# Nanobody design against a DUF1653 domain

An aspartate in a surface loop stood out at this site, meeting the starting nanobody through both its charged side chain and its backbone. It belonged to the target, a DUF1653 domain-containing protein from Katanobacteria. All structures and effects on binding described here were computed, not measured, and may be mistaken.

Target sequence: MSHTSQEELQSRIHDACQRVDVSATYFHYKDIDRLKPYKIVSIALDEATEEVCVVYQAQYGERLTWIRTVQDFCSNVEVENVELARFSR

Starting nanobody (VHH): QVQLVESGGALVQPGGSLRLSCAASGFTSPIDIVRWYRQAPGKEREWVAGMNVVVGMKSYEDSVKGRFTISRDDARNTVYLQMNSLKPEDTAVYYCNVEAGGEYWGQGTQVTVSS

Backbone model:
């Protein structure tokens, strides 16, 4: 178990909520026509790594629930020499 | 056996209107997303409009916004494309596309807008 205080862990969650709007709908960069929305279910900590993660749910298909670190969720990708946000509002 | 049958394509003057239909049958998975594409001679097929059936969200290619409306009759499993203020550049074969556990295409219907 990590020795990170609850206050420090809560600060990391707070910072993540500045980067991820939990009330917003997000779209993956490959969803060109923006017909595959995701809702944010929660911001959570990975117990093993203490990384802050985004839990998000597809509003299509089987409505699967997915997880990514906040860093990965908020990252950019390069497509044909253009930099795009991995997920956008 | 899955079927998508488009209809409603016609020759129309600029400024006119048409309503395309896509009748869907034989699907064993729920329909998630419906789309219209079009292909003009010598050009690549392009996306025109789409609808997420689950949440009712609609999306349109910029050149058709305000002129085209996608809709669906759930009781009939039929998708529509209402096309208003038609222009010569809208001339194309229009294709219905459905996501329902997989991707399915119709055979297309010809729309010709001629001055």
């Amino acid at each position: 178990m990590s020795h990170t205080s609850q206050e420090e862990l809560q600060s990391r969650i707070h910072d993540a909520c500045q980067r991820v709007d939990v009330s917003a709908t997000y779209f993956h960069y490959k969803d060109i026509d923006r017909l595959k929305p995701y809702k944010i279910v929660s911001i959570a900590l990975d117990e093993a790594t203490e990384e802050v993660c985004v839990v998000y749910q597809a509003q299509y298909g089987e409505r699967l629930t997915w997880i990514r670190t906040v860093q990965d969720f908020c990252s950019n990708v390069e497509v044909e020499n253009v930099e795009l946000a991995r997920f956008s509002r | 056996q899955v079927q998508l049958v488009e209809s409603g394509g016609a020759l129309v003057q600029p400024g006119g209107s048409l309503r395309l239909s896509c009748a869907a049958s034989g699907f064993t998975s729920p329909i998630d997303i419906v789309r219209w594409y079009r292909q003009a001679p010598g050009k690549e097929r392009e996306w025109v409009a789409g609808m997420n059936v689950v949440v009712g969200m609609k999306s349109y290619e910029d050149s058709v916004k305000g002129r085209f409306t996608i809709s669906r009759d759930d009781a009939r499993n039929t998708v529509y494309l209402q096309m208003n203020s038609l222009k010569p550049e809208d001339t194309a074969v229009y294709y219905c596309n459905v996501e329902a556990g997989g991707e399915y295409w119709g055979q297309g219907t010809q729309v010709t807008v001629s001055s």

Numbering runs sequentially along each chain, without an antibody scheme. Edits always refer to the binder. Each step was made on the reference, the best design up to that point, and compared with it.

That aspartate, target D33, formed a salt bridge with binder R35, lay against framework W47 and made a backbone hydrogen bond with binder S59. Nearby, binder I33 rested on target L35 and K36, and binder E99 paired with that lysine's charge.

## 1. R35F and S59N

The variant with R35F and S59N ranked far lower, with no reliable binding pose. Phenylalanine could not replace the salt bridge from binder R35, in CDR1, to target D33. That loss was a plausible cause, although the CDR2 edit also altered a partner of the same aspartate.

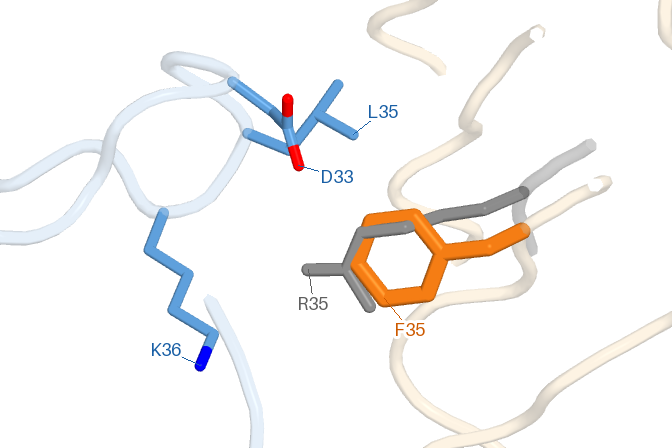
R35F near target D33, L35 and K36, with the old side chain gray, the new one orange and target residues blue. Only one of the repeated predictions is pictured each time, with dashes for its possible hydrogen bonds; the discussion ignores those that don't recur across predictions.

## 2. D32T and I33F

Together, D32T and I33F were predicted to be strongly deleterious, and the complex could not be modelled with confidence. In CDR1, binder D32 had hydrogen-bonded to the target G61 backbone, while I33 lay against target L35 and K36. Losing the carboxylate or fitting in a bulky ring could each have disturbed this arrangement.

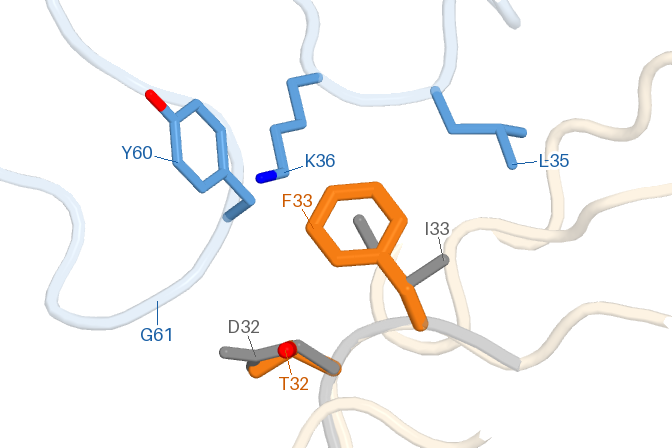
I33F and D32T overlaid on the reference pose, with target L35, K36, Y60 and G61.

## 3. G50M and V54W

The calculation heavily disfavored G50M with V54W and found no dependable pose. In CDR2, binder G50 had only grazed target L35, and V54 had grazed target Q59 and R63. Both replacements were much larger, suggesting that light contact did not necessarily mean spare room.

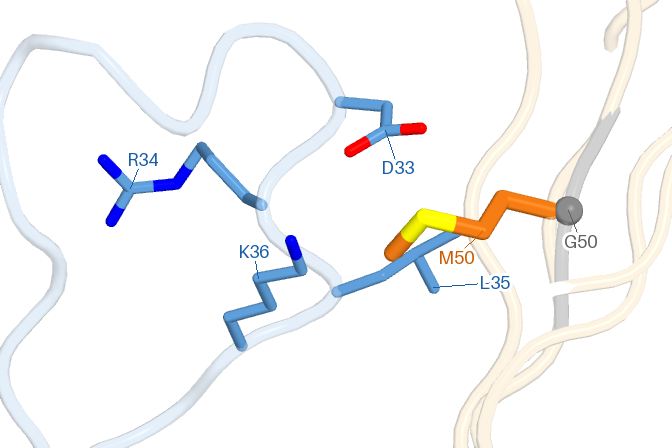
G50M overlaid on the reference pose, with target D33, R34, L35 and K36.

## 4. D32L and V55L

D32L with V55L ranked much lower and left the pose uncertain. Leucine at binder position 32 had no side-chain group to hydrogen-bond with target G61. The other edit lengthened a CDR2 residue at the edge of target P37 and Q59, and its share of the loss was unknown.

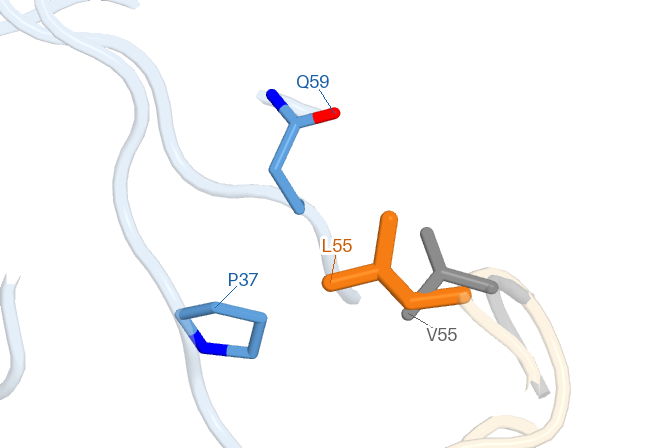
V55L overlaid on the reference pose, with target P37 and Q59.

## 5. V55L and M57W

Pairing V55L with M57W was predicted to be deleterious, again without a trustworthy pose. Binder M57, in CDR2, had rested on target F27 and P37. A rigid tryptophan may have fitted that nonpolar patch less well than flexible methionine, though the leucine could also have contributed.

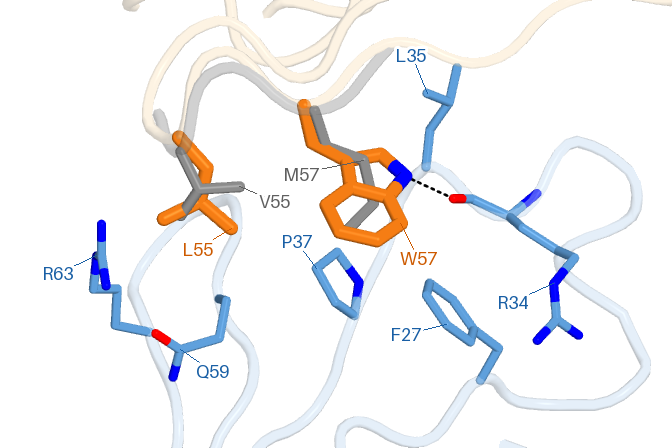
M57W and V55L with target F27, R34, L35, P37, Q59 and R63.

## 6. V54A and M57L

V54A with M57L ranked higher and became the reference. Binder L57 kept the methionine's contacts with target F27 and P37 and added target L35, suggesting that a branched aliphatic side chain suited the patch. The smaller A54 only brushed target R63, and binder D32 now lay against target Y60. Neither edit could be credited alone.

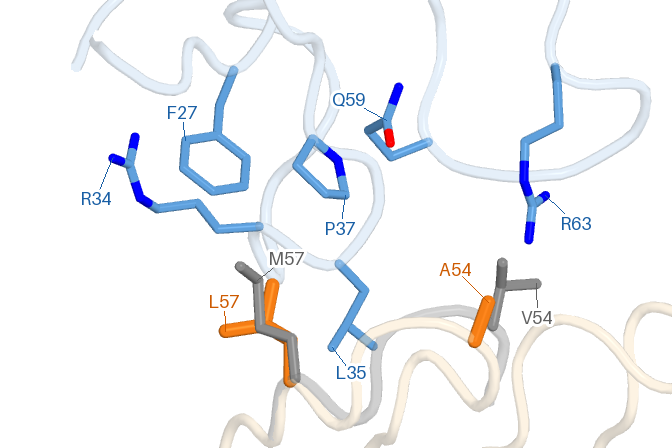
M57L and V54A with target F27, R34, L35, P37, Q59 and R63.

## 7. A54V and V55P

A54V and V55P were strongly disfavored as a pair, yielding no convincing pose. Both binder positions had touched the target only lightly, 54 at R63 and 55 at P37 and Q59. Since the starting design had accommodated V54, proline's constraint on the CDR2 backbone was the likelier problem.

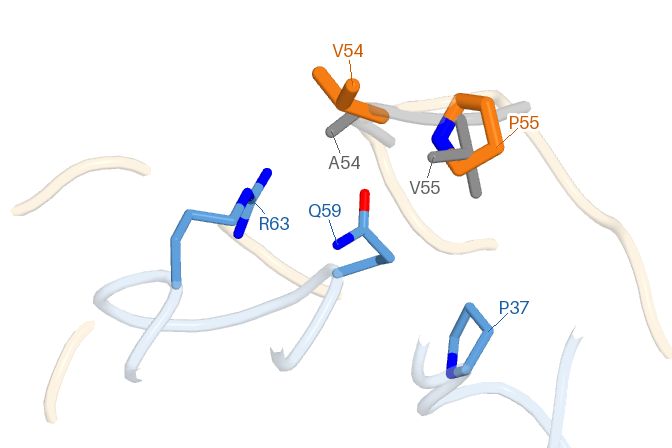
V55P and A54V overlaid on the reference pose, with target P37, Q59 and R63.

## 8. D32Y

On its own, D32Y ranked far below the reference, and the binder could not be placed reliably. In this reference, binder D32 lay against target Y60, hydrogen-bonded to the G61 backbone and formed a salt bridge with R63. A large, neutral tyrosine was probably unable to reproduce those short polar interactions.

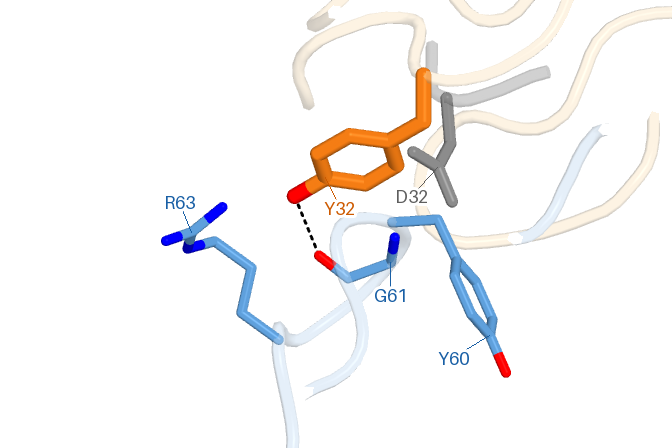
D32Y with target Y60, G61 and R63.

## 9. D32V

D32V was also predicted to be highly deleterious, with no well-defined pose. Valine is close to aspartate in size, so bulk alone was an unlikely explanation. The result pointed instead to the carboxylate, which had engaged target G61 and R63.

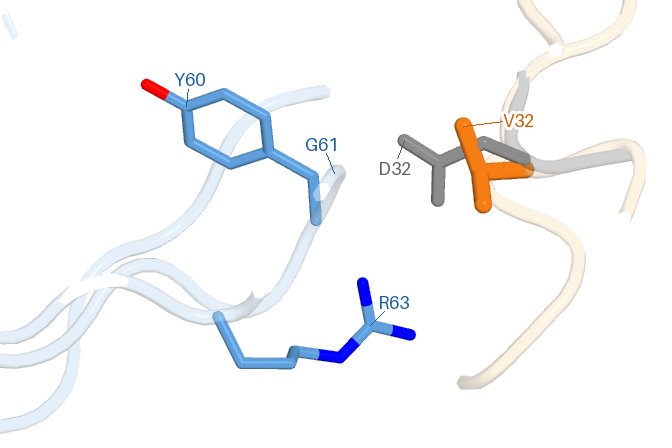
D32V overlaid on the reference pose, with target Y60, G61 and R63.

## 10. L57V and E99G

Combining L57V with E99G ranked much lower and produced no credible pose. Valine shortened the binder side chain that had covered target F27, L35 and P37, while glycine removed the CDR3 salt bridge to target K36. Either loss could have mattered.

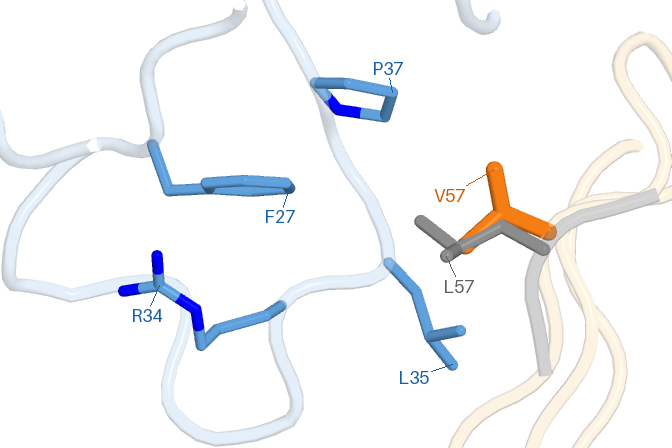
L57V with target F27, R34, L35 and P37.

## 11. V55I and S59N

The calculation favored V55I with S59N, and both were carried forward. Binder I55 settled against target P37, which valine had only skimmed. Binder N59 retained the hydrogen bond to the target D33 backbone but lost serine's packing on target L35. The added nonpolar contact may have driven the gain, though it was not tested alone. Asparagine's acceptance here also made R35F the likelier cause of the loss in step 1.

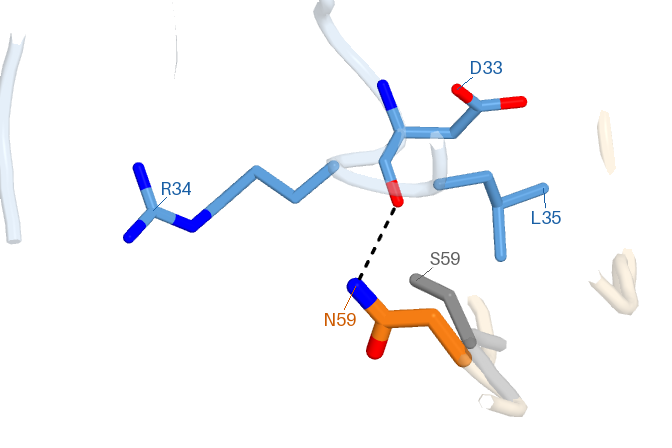
S59N with target D33, R34 and L35.

## 12. R35S and E99G

R35S together with E99G ranked lower. Neither new residue kept a steady contact with the target, so the salt bridges to target D33 and K36 both disappeared. Binder R35 had also sat near the like charge of target K36, but any relief from that repulsion apparently did not make up for the lost pairings.

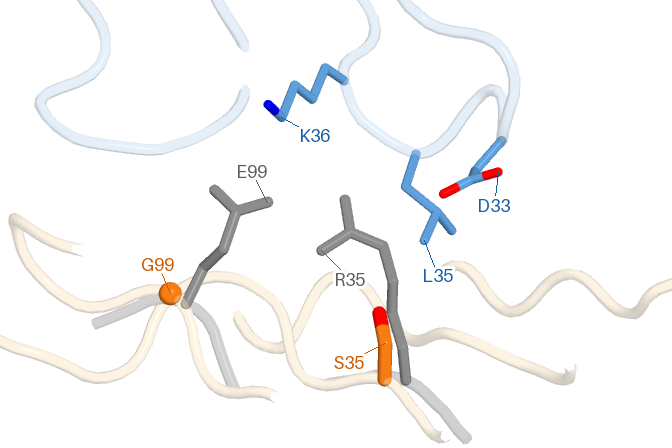
R35S and E99G with target D33, L35 and K36.

## 13. D32N and L57Y

A strongly deleterious effect was predicted for D32N with L57Y. Binder N32 preserved the hydrogen bond to target G61 but lost the charge and the packing against target Y60. Where binder L57 had sat firmly on target L35 and P37, tyrosine made only glancing contact with target F27, R34 and L35. Keeping the hydrogen bond was therefore not enough in this pair.

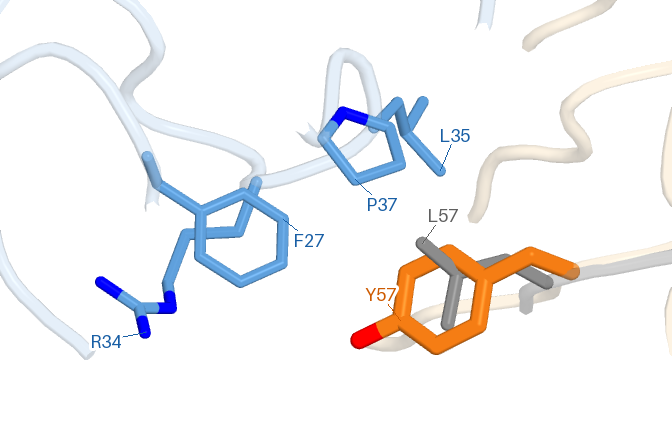
L57Y with target F27, R34, L35 and P37.

## 14. D32R and I55L

D32R with I55L was heavily disfavored, and no pose could be trusted. Arginine put a long, positive side chain where aspartate had fitted against target Y60 and G61. Leucine changed the branching of the residue resting on target P37. The earlier single edits at binder position 32 made arginine the stronger suspect.

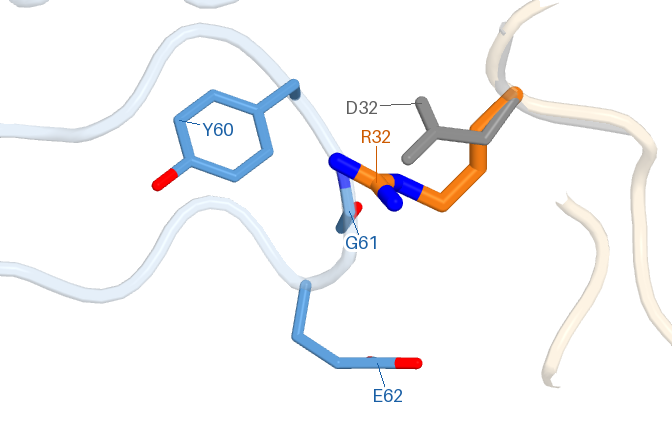
D32R overlaid on the reference pose, with target Y60, G61 and E62.

## 15. D32L and R35N

The design carrying D32L and R35N ranked far lower and had no dependable pose. These CDR1 edits removed both the group that hydrogen-bonded to target G61 and the positive charge that paired with target D33. Asparagine, though polar, was probably too short and too neutral to stand in for arginine.

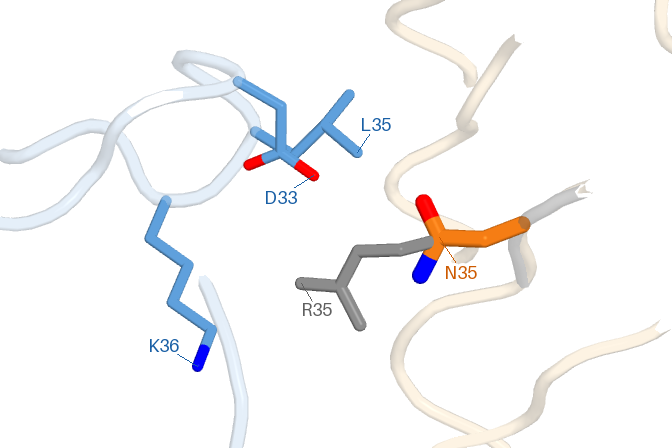
R35N overlaid on the reference pose, with target D33, L35 and K36.

## 16. A54G

A54G was predicted to be beneficial and entered the reference. Binder A54 had by then no steady target contact, and glycine merely brushed target R63, so the contacts did not explain the gain. Glycine may have let CDR2 adopt a more comfortable backbone shape.

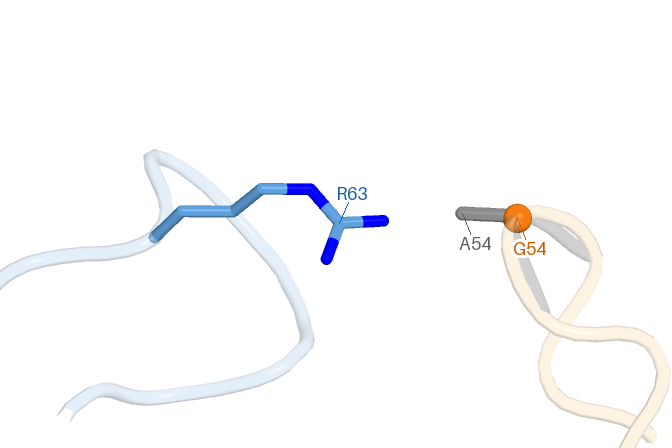
A54G with target R63.

## 17. N52Y

The single edit N52Y ranked far lower, leaving the pose unresolved. Binder N52, in CDR2, had hydrogen-bonded to the backbone of target L35 and Q59. Its compact amide linked these separate stretches of the target, a role for which tyrosine was probably too large and wrongly shaped.

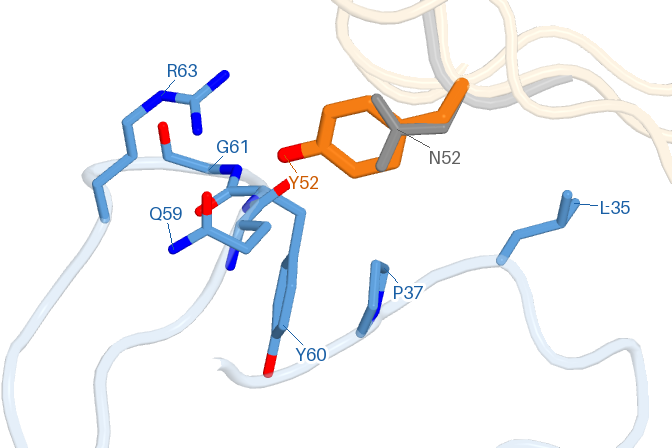
N52Y overlaid on the reference pose, with target L35, P37, Q59, Y60, G61 and R63.

## 18. L57V and N59G

L57V with N59G was disfavored by the calculation. Binder V57 lost leucine's packing across target F27, L35 and P37, and binder G59 lost the hydrogen bond to the target D33 backbone. Each only grazed target L35, suggesting that both side chains had become too short for their partners.

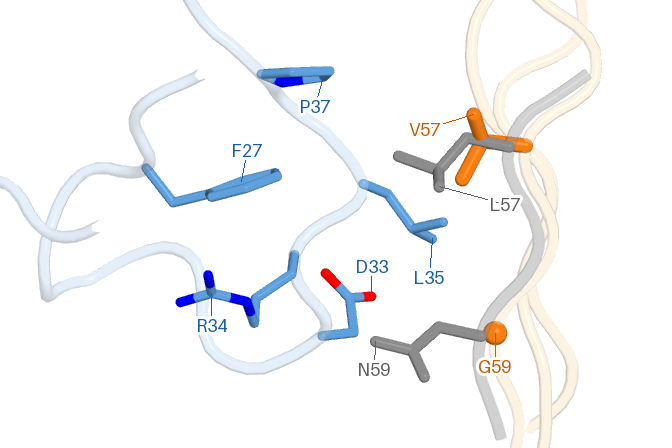
L57V and N59G with target F27, D33, R34, L35 and P37.

## The final design and the target's preferences

The best design was the reference from step 16. It differed from the start by V54G, V55I, M57L and S59N, all in CDR2, and ranked far higher, although its predicted interface was only moderately confident.

Final nanobody: QVQLVESGGALVQPGGSLRLSCAASGFTSPIDIVRWYRQAPGKEREWVAGMNVGIGLKNYEDSVKGRFTISRDDARNTVYLQMNSLKPEDTAVYYCNVEAGGEYWGQGTQVTVSS

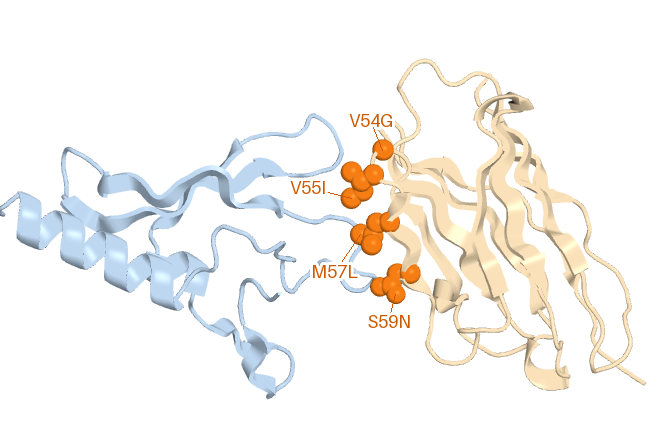
The final complex, with the target pale blue, the binder pale orange and side chains that differ from the start as orange spheres.

The predictions favored keeping the polar core. The clearest evidence, from single edits, supported binder D32 against target Y60 and G61, and binder N52 against the backbone of target L35 and Q59. Paired edits supported binder R35 opposite target D33, binder E99 opposite target K36, and a small hydrogen-bonding residue at binder position 59.

On the nonpolar patch of target F27, L35 and P37, the predictions favored medium-sized aliphatic side chains, with leucine at binder position 57 and isoleucine at 55, next to glycine at 54. Binder I33 and W47 also remained in the interface, though W47 was never varied.

The calculation disfavored every variant that introduced an aromatic residue, replaced D32 or removed the salt bridge of R35 or E99. It also disfavored those with leucine or proline at binder position 55 or valine at 57, although these were only tried alongside other edits.